The target was a bacterial SCP2 domain-containing protein: MSVALLGSAFIFSGTVAVQAAEAPAAEAAGGKPVLMSEAWGKLACDAWNADPVLTDKLVESGWANNDGGRGFKIMQIYRTDCKDSPRVEMRVSRKEGKAMCVYGGKVETAKLDLGKDYVMHATTTRWVEMGRGEYGPMKAMMFGRLEFDGPMFEAMGNMGPFENFLLLAGKVPSDSTSCPKAAEGAAAATSK

The starting design was a 63-residue minibinder: NLARQRRIILRTYRETKAVLVEIDEAGIDDPDILEEAFNAVEFMPDLFDAYFEVARRERRRRR

In silico complex, binder last:
Amino acid sequence: MSVALLGSAFIFSGTVAVQAAEAPAAEAAGGKPVLMSEAWGKLACDAWNADPVLTDKLVESGWANNDGGRGFKIMQIYRTDCKDSPRVEMRVSRKEGKAMCVYGGKVETAKLDLGKDYVMHATTTRWVEMGRGEYGPMKAMMFGRLEFDGPMFEAMGNMGPFENFLLLAGKVPSDSTSCPKAAEGAAAATSK
Amino acid sequence: NLARQRRIILRTYRETKAVLVEIDEAGIDDPDILEEAFNAVEFMPDLFDAYFEVARRERRRRR
């Protein structure tokens, strides 16, 4: 008689192997993004698009036209005191007569054209100060609190939008107490 | 001569910044030195504005 058939082993397997709850990456579900992380970059891109000083003035001045025919300009941004952190990348494209952010997140561009593109960095403390509007871009640059590589005269011709870009560090709620990690963008983009 | 003006302005910017960074890093709090530092920061926008005014006039004549 073949009565020794028992599904006991199935019980242990089925009940213990609860799939990871649909809790999307815990950082995305519960927390503010880390300042200058890939997740922050995505939200900063949204905040750029909500700011008419950025979207209107940068077309009006011709800033958005200096893209080398690529269709976009690139900004890479980082916190200088976060030595092992990846940069965050934002791309701005002219769309329907506006300078729209079309990408914010992981760095995807290995080589920039510094006649068109920008690399910007400051320590965490200085990013927080600029994000609060404690001083504008000219003072920040002249005192070495903000450093950038890129077309200097283009930037100087757009100081109003430049100030509003720096204010994004304060408009996007973020965690400035820790440094960005490479896995943050991956966690935010957890695949299904 | 827009090219020469650009070079002079960039040199002035870099040299002034080097001094201001040194003052800030040294923690100098002498009020007369700090006043000169603020005046230097305010002067730089005037130099760039002068360049842009000349550049606008040149565009009207040549382009």

The site on the target was largely helical and hydrophobic. Met138, Met141, Met142 and Phe143 formed one patch, bordered by the charged Arg126, Lys139, Arg145 and Glu147, while Met152, Phe153, Met156 and Gly157 formed another. The binder laid two helices across both patches, with contacts running from Arg6 to Asp24 on helix 1 and from Phe38 to Phe52 on helix 2. All structures and binding outcomes here were computed rather than measured.

## Mutant 1: position 6

For arginine 6 to lysine, the predicted binding outlook was neutral, and the starting design remained the running best. Either side chain rested against target Phe153 from helix 1. Both carry a positive charge on a long hydrocarbon stem, which probably offered the ring a similar surface.

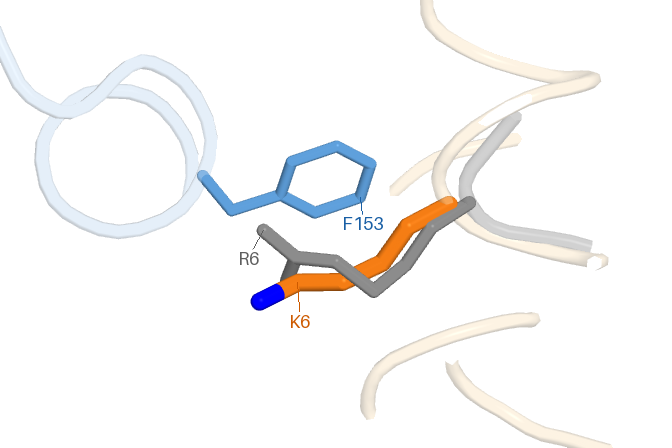
Arginine 6 to lysine, with the old side chain in gray, the new one in orange and target Phe153 in blue. Each close-up shows one of several predicted models, with close polar atoms joined by dashes; some don't hold up in repeat predictions, and the text doesn't count them.

## Mutant 2: position 20

Versus the running best, leucine 20 to threonine was predicted to bind far worse. Leu20, on helix 1, had nestled against target Met142 and Phe143, but the mutant could not be placed reliably. Threonine is shorter and carries a hydroxyl, so it probably covered this oily patch poorly.

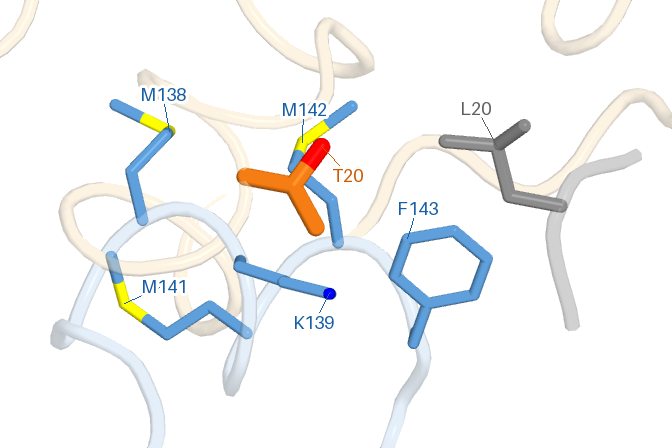
Leucine 20 to threonine, overlaid on the earlier pose, near target Met138, Met142 and Phe143.

## Mutant 3: positions 6 and 24

With arginine 6 to isoleucine and aspartate 24 to histidine, modelled binding deteriorated sharply. No trustworthy complex emerged. Binder Arg6 had touched target Phe153, while binder Asp24 had met target Phe143 and formed salt bridges with Arg126 and Arg145. A mostly neutral histidine would give up that charge pairing, although neither edit was tested alone.

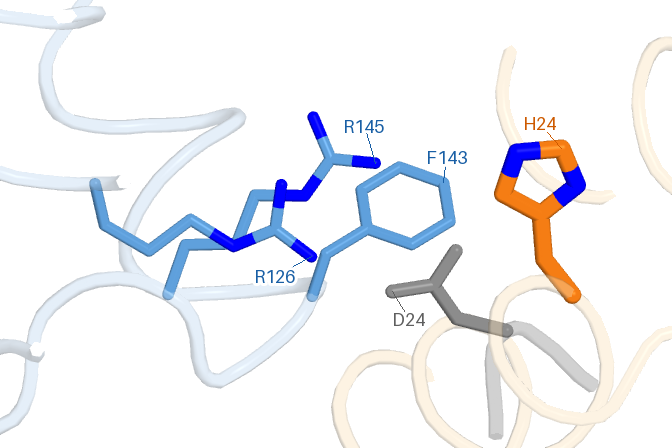
Aspartate 24 to histidine, overlaid on the earlier pose, with target Arg126, Phe143 and Arg145.

## Mutant 4: position 44

The computed outlook for methionine 44 to tryptophan was strongly negative. This helix 2 position still touched target Met138 and Met142. Binder Tyr13 even gained contact with target Met156, and binder Lys17 a hydrogen bond to the backbone of target Met141. The contacts did not explain the loss, a reminder that added contacts need not improve a design.

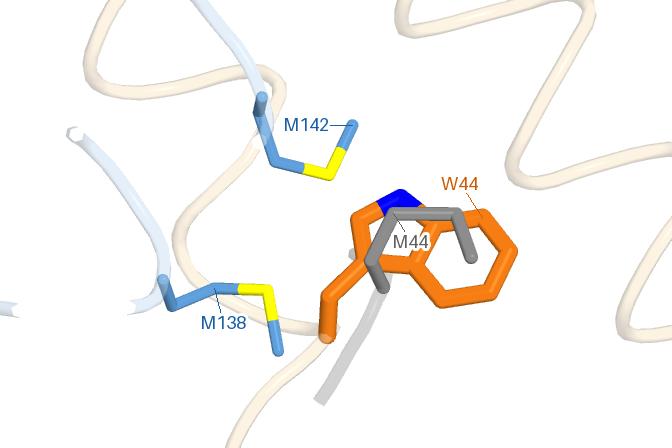
Methionine 44 to tryptophan beside target Met138 and Met142.

## Mutant 5: position 41

Valine 41 to tryptophan was expected to bind much worse than the running best. Val41, on helix 2, had sat among target Met138, Lys139, Met142 and Phe143. The mutant's placement was uncertain, plausibly because a space suited to valine could not hold a bulky indole ring.

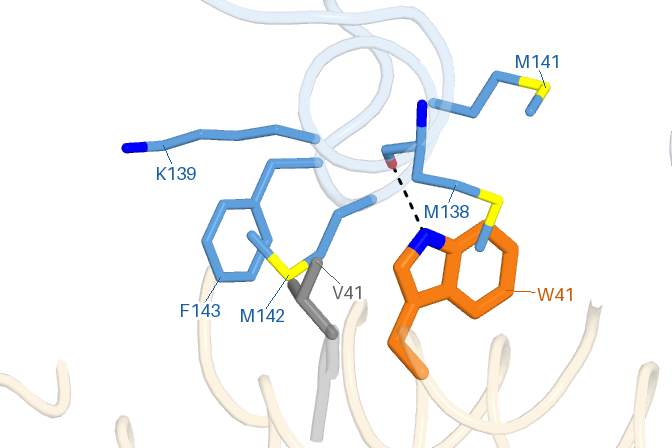
Valine 41 to tryptophan among target Met138, Lys139, Met141, Met142 and Phe143.

## Mutant 6: positions 13 and 52

After tyrosine 13 to phenylalanine and phenylalanine 52 to glutamate, predicted binding deteriorated. On helix 1, Phe13 kept tyrosine's contacts with target Met142 and Met152 and added Met138 and Met156. On helix 2, Glu52 kept target Phe153 but lost Met156 and Gly157. Binder Lys17 also stopped packing against target Met141, and binder Asp24 lost its bridge to target Arg126. Placing a charge against the hydrophobic patch may have been costly, but the edits' effects could not be separated.

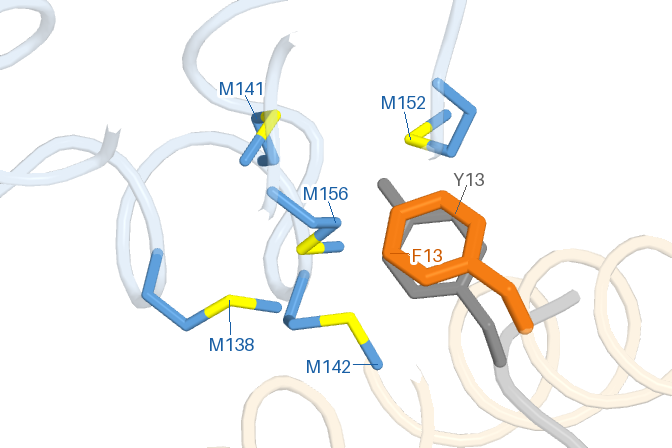
Tyrosine 13 to phenylalanine with target Met138, Met141, Met142, Met152 and Met156.

## Mutant 7: positions 9 and 17

For isoleucine 9 to valine with lysine 17 to methionine, the predicted outlook was very poor. On helix 1, Ile9 had leaned on target Phe153, while Lys17 had lain along target Met141 and Met142 and paired with Glu147. The mutant had no dependable bound structure. Either the shorter reach of valine or methionine's lack of charge could have contributed.

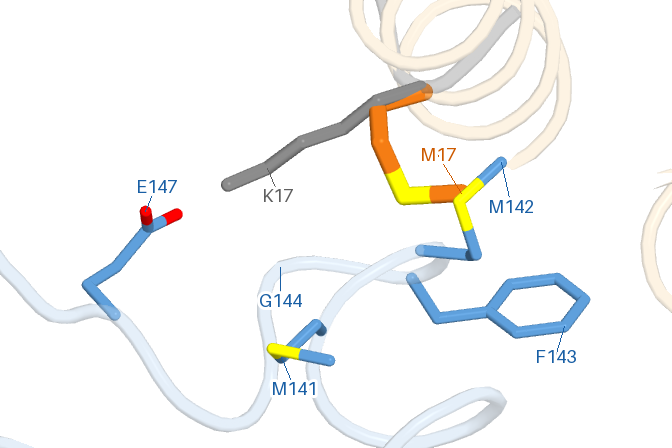
Lysine 17 to methionine, overlaid on the earlier pose, near target Met141, Met142 and Glu147.

## Mutant 8: positions 17 and 38

Versus the running best, lysine 17 to isoleucine with phenylalanine 38 to alanine was modelled to bind far worse. Its position on the target was unresolved. Isoleucine could not form the salt bridge to target Glu147, and alanine removed the helix 2 ring that had met target Phe143. Both losses may have mattered.

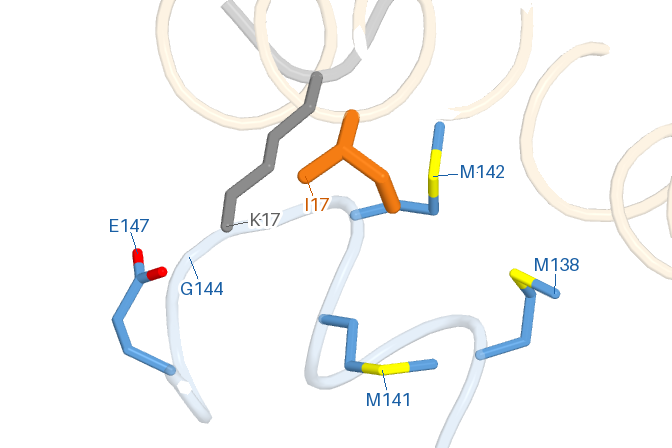
Lysine 17 to isoleucine, overlaid on the earlier pose, near target Met141, Met142 and Glu147.

## Mutant 9: position 20

With leucine 20 to valine, computed binding fell steeply. Val20 still reached target Phe143 but no longer Met142. Binder Asp24 also lost its bridge to target Arg126, and binder Val41 its contact with target Met138. Since nonpolar valine fared badly, as threonine had, hydrophobicity alone seemed insufficient: the position probably needed leucine's length and shape.

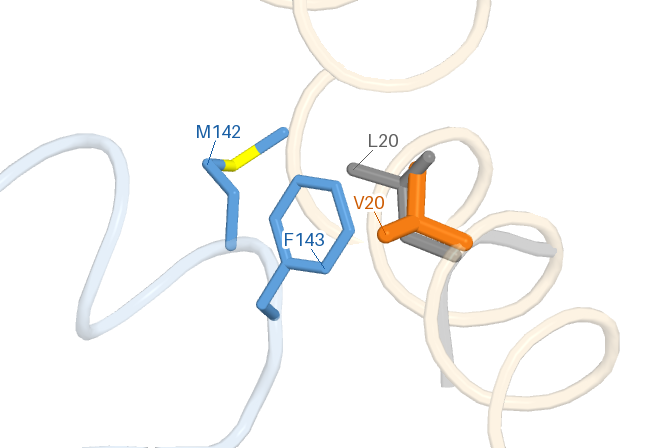
Leucine 20 to valine, with the old binder overlaid on the new pose, beside target Met142 and Phe143.

## Mutant 10: position 41

The modelled outlook for valine 41 to aspartate was strongly negative. Valine had touched target Met138, Lys139, Met142 and Phe143, whereas aspartate made no consistent contact with the target. Stripping water from a carboxylate is costly, and the nearby lysine apparently did not compensate in such nonpolar surroundings.

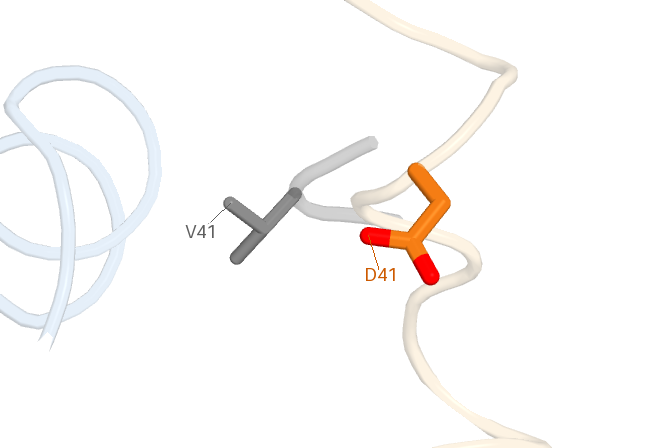
Valine 41 to aspartate, with the old binder overlaid on the new pose and no target residue near enough to draw.

## Mutant 11: position 13

Tyrosine 13 to methionine was predicted to bind much worse than the running best. The tyrosine had lain against target Met142 and Met152, and no convincing arrangement was found without it. Aromatic rings pair well with methionine sulfur, and phenylalanine had preserved these contacts, so a flexible chain may have been a poor substitute for a flat ring.

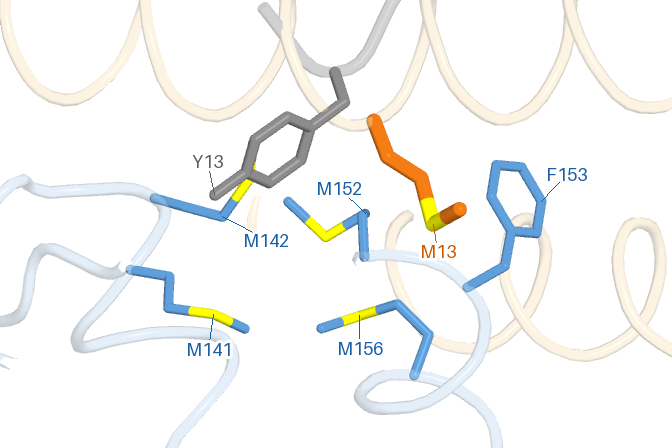
Tyrosine 13 to methionine, overlaid on the earlier pose, near target Met142, Met152 and Met156.

## Mutant 12: positions 17 and 52

After lysine 17 to tyrosine and phenylalanine 52 to valine, expected binding deteriorated greatly. The complex was too uncertain to interpret. Tyrosine lacked the charge that had paired with target Glu147, and valine offered less surface to target Phe153, Met156 and Gly157. Each edit's share remained unknown.

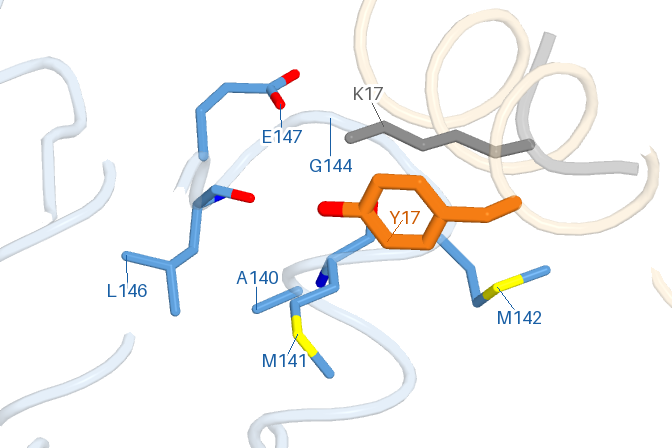
Lysine 17 to tyrosine, overlaid on the earlier pose, near target Met141, Met142 and Glu147.

## Mutant 13: position 24

For aspartate 24 to glutamate, the predicted outlook was positive, and the edit was carried forward in a new running best. Glu24 kept the salt bridges to target Arg126 and Arg145 and the contact with Phe143. Binder Lys17 gained a hydrogen bond to the backbone of target Met141. That bond had also appeared with tryptophan at position 44, so it was no guarantee of improvement. Glutamate's extra methylene may have let the same charge meet the arginines with better geometry.

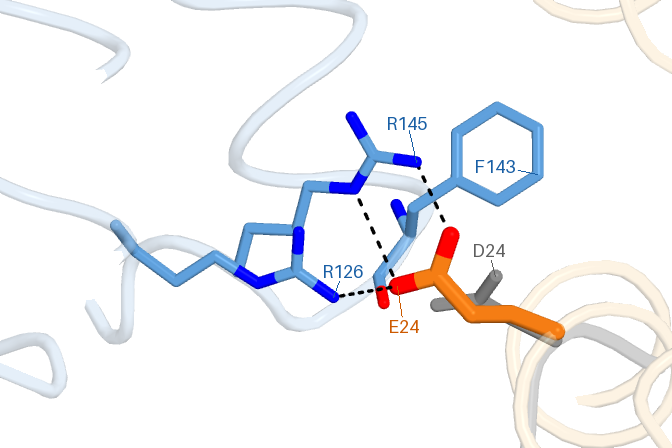
Aspartate 24 to glutamate with target Arg126, Phe143 and Arg145.

## Mutant 14: positions 20 and 24

Versus the new running best, leucine 20 to lysine with glutamate 24 to alanine was computed to bind far worse. No reliable binding mode emerged. The first edit put a charge where leucine had covered target Met142 and Phe143, and the second removed the partner of target Arg126 and Arg145. Either could have been damaging.

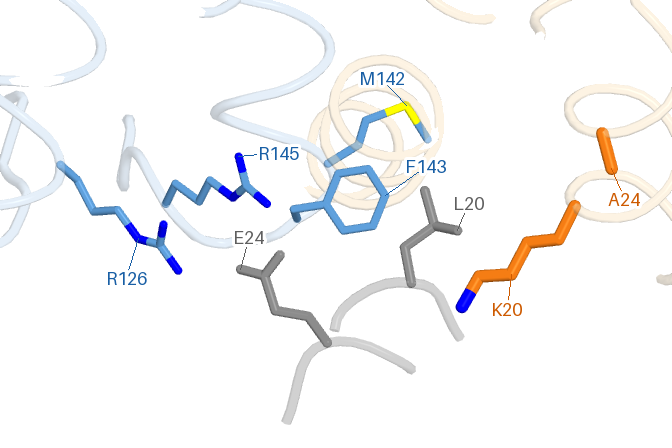
Leucine 20 to lysine and glutamate 24 to alanine, overlaid on the earlier pose, with target Arg126, Met142, Phe143 and Arg145.

## Mutant 15: position 9

With isoleucine 9 to phenylalanine, predicted binding weakened. Phe9 retained target Phe153 and reached Met156, but binder Phe52 lost contact with both. Binder Phe48 meanwhile exchanged target Met152 for Gly157. The larger side chain on helix 1 seemed to compete for surface that helix 2 already covered.

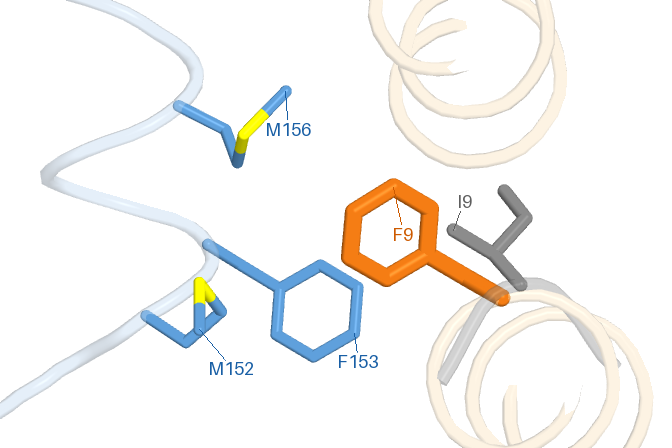
Isoleucine 9 to phenylalanine beside target Met152, Phe153 and Met156.

## Mutant 16: position 17

The computed outlook for lysine 17 to asparagine was strongly negative. Lysine had packed against target Met141 and Met142, hydrogen-bonded to the Met141 backbone and bridged to Glu147. The mutant could not be positioned with confidence, and short, neutral asparagine was unlikely to fill those roles. This lone edit suggested that losing Lys17 had also hurt the earlier double mutants that replaced it.

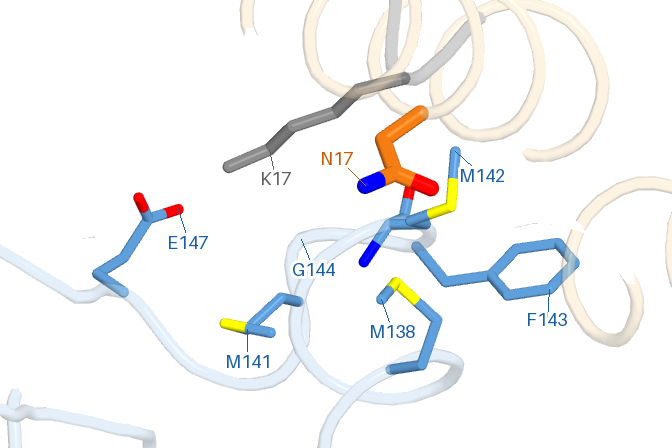
Lysine 17 to asparagine, overlaid on the earlier pose, near target Met141, Met142 and Glu147.

## Mutant 17: positions 24 and 52

Glutamate 24 to tryptophan with phenylalanine 52 to glutamine was expected to bind far worse than the running best. Its bound structure remained in doubt. Tryptophan removed the acid facing target Arg126 and Arg145, while glutamine offered a polar amide to target Phe153 and Met156. Both looked like chemical mismatches, though neither was isolated.

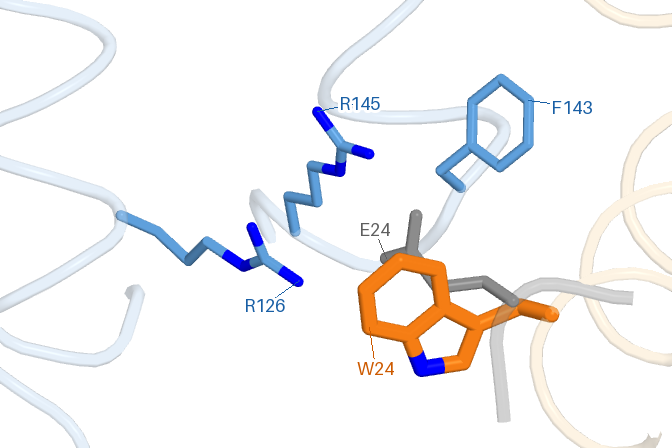
Glutamate 24 to tryptophan, overlaid on the earlier pose, with target Arg126, Phe143 and Arg145.

## Mutant 18: positions 45 and 52

With proline 45 to alanine and phenylalanine 52 to leucine, modelled binding improved, and both edits entered the running best. Ala45 touched target Met138, as proline had. Leu52 kept target Phe153 and Met156 but not Gly157, and binder Met44 lost target Met138, so the contacts did not account for the gain. Alanine may have steadied helix 2 by restoring the backbone hydrogen-bond donor that proline lacks, or leucine may have fitted the patch better. Neither could be credited alone.

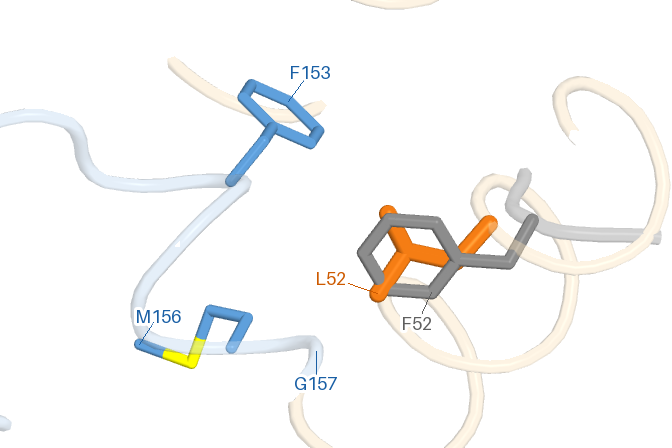
Phenylalanine 52 to leucine beside target Phe153, Met156 and Gly157.

## The final design

The overall best carried aspartate 24 to glutamate, proline 45 to alanine and phenylalanine 52 to leucine. It was predicted to bind far better than the start, with a confidently modelled interface.

Its sequence was: NLARQRRIILRTYRETKAVLVEIEEAGIDDPDILEEAFNAVEFMADLFDAYLEVARRERRRRR

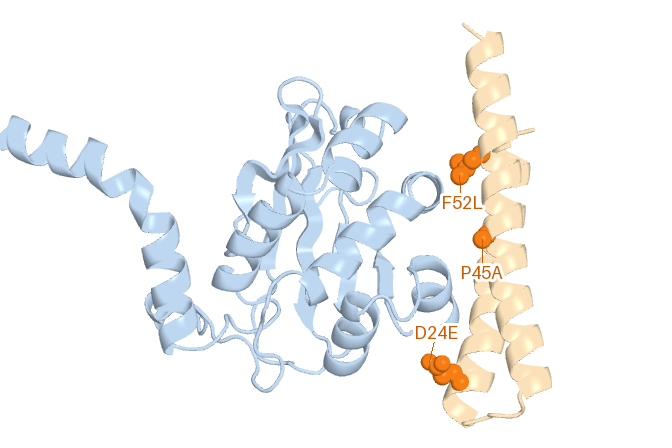
The final complex, with the target in pale blue, the binder in pale orange and the side chains that differed from the start as orange spheres.

## What this target wanted

On binder helix 1, the predictions favored an aromatic ring at position 13 and leucine at 20, covering the surface around target Met142. They also favored complementary charges with long reach: lysine at 17 for target Glu147, and glutamate over aspartate at 24 for target Arg126 and Arg145. Beside target Phe153, position 6 accepted arginine or lysine, while position 9 did better with isoleucine than phenylalanine.

On helix 2, they favored compact, nonpolar valine at 41, methionine over tryptophan at 44, and alanine at 45 together with leucine at 52. Binder Leu10, Thr16, Val21, Ala37, Phe38, Phe48 and Tyr51 completed the interface, but none was edited alone.

The predictions argued against shortening Leu20, replacing Lys17, removing the ring at 13, placing an acid at 41 or adding large rings at 9, 41 or 44. Less certainly, because the evidence came from paired edits, they also disfavored losing the acid at 24 or putting a polar side chain at 52.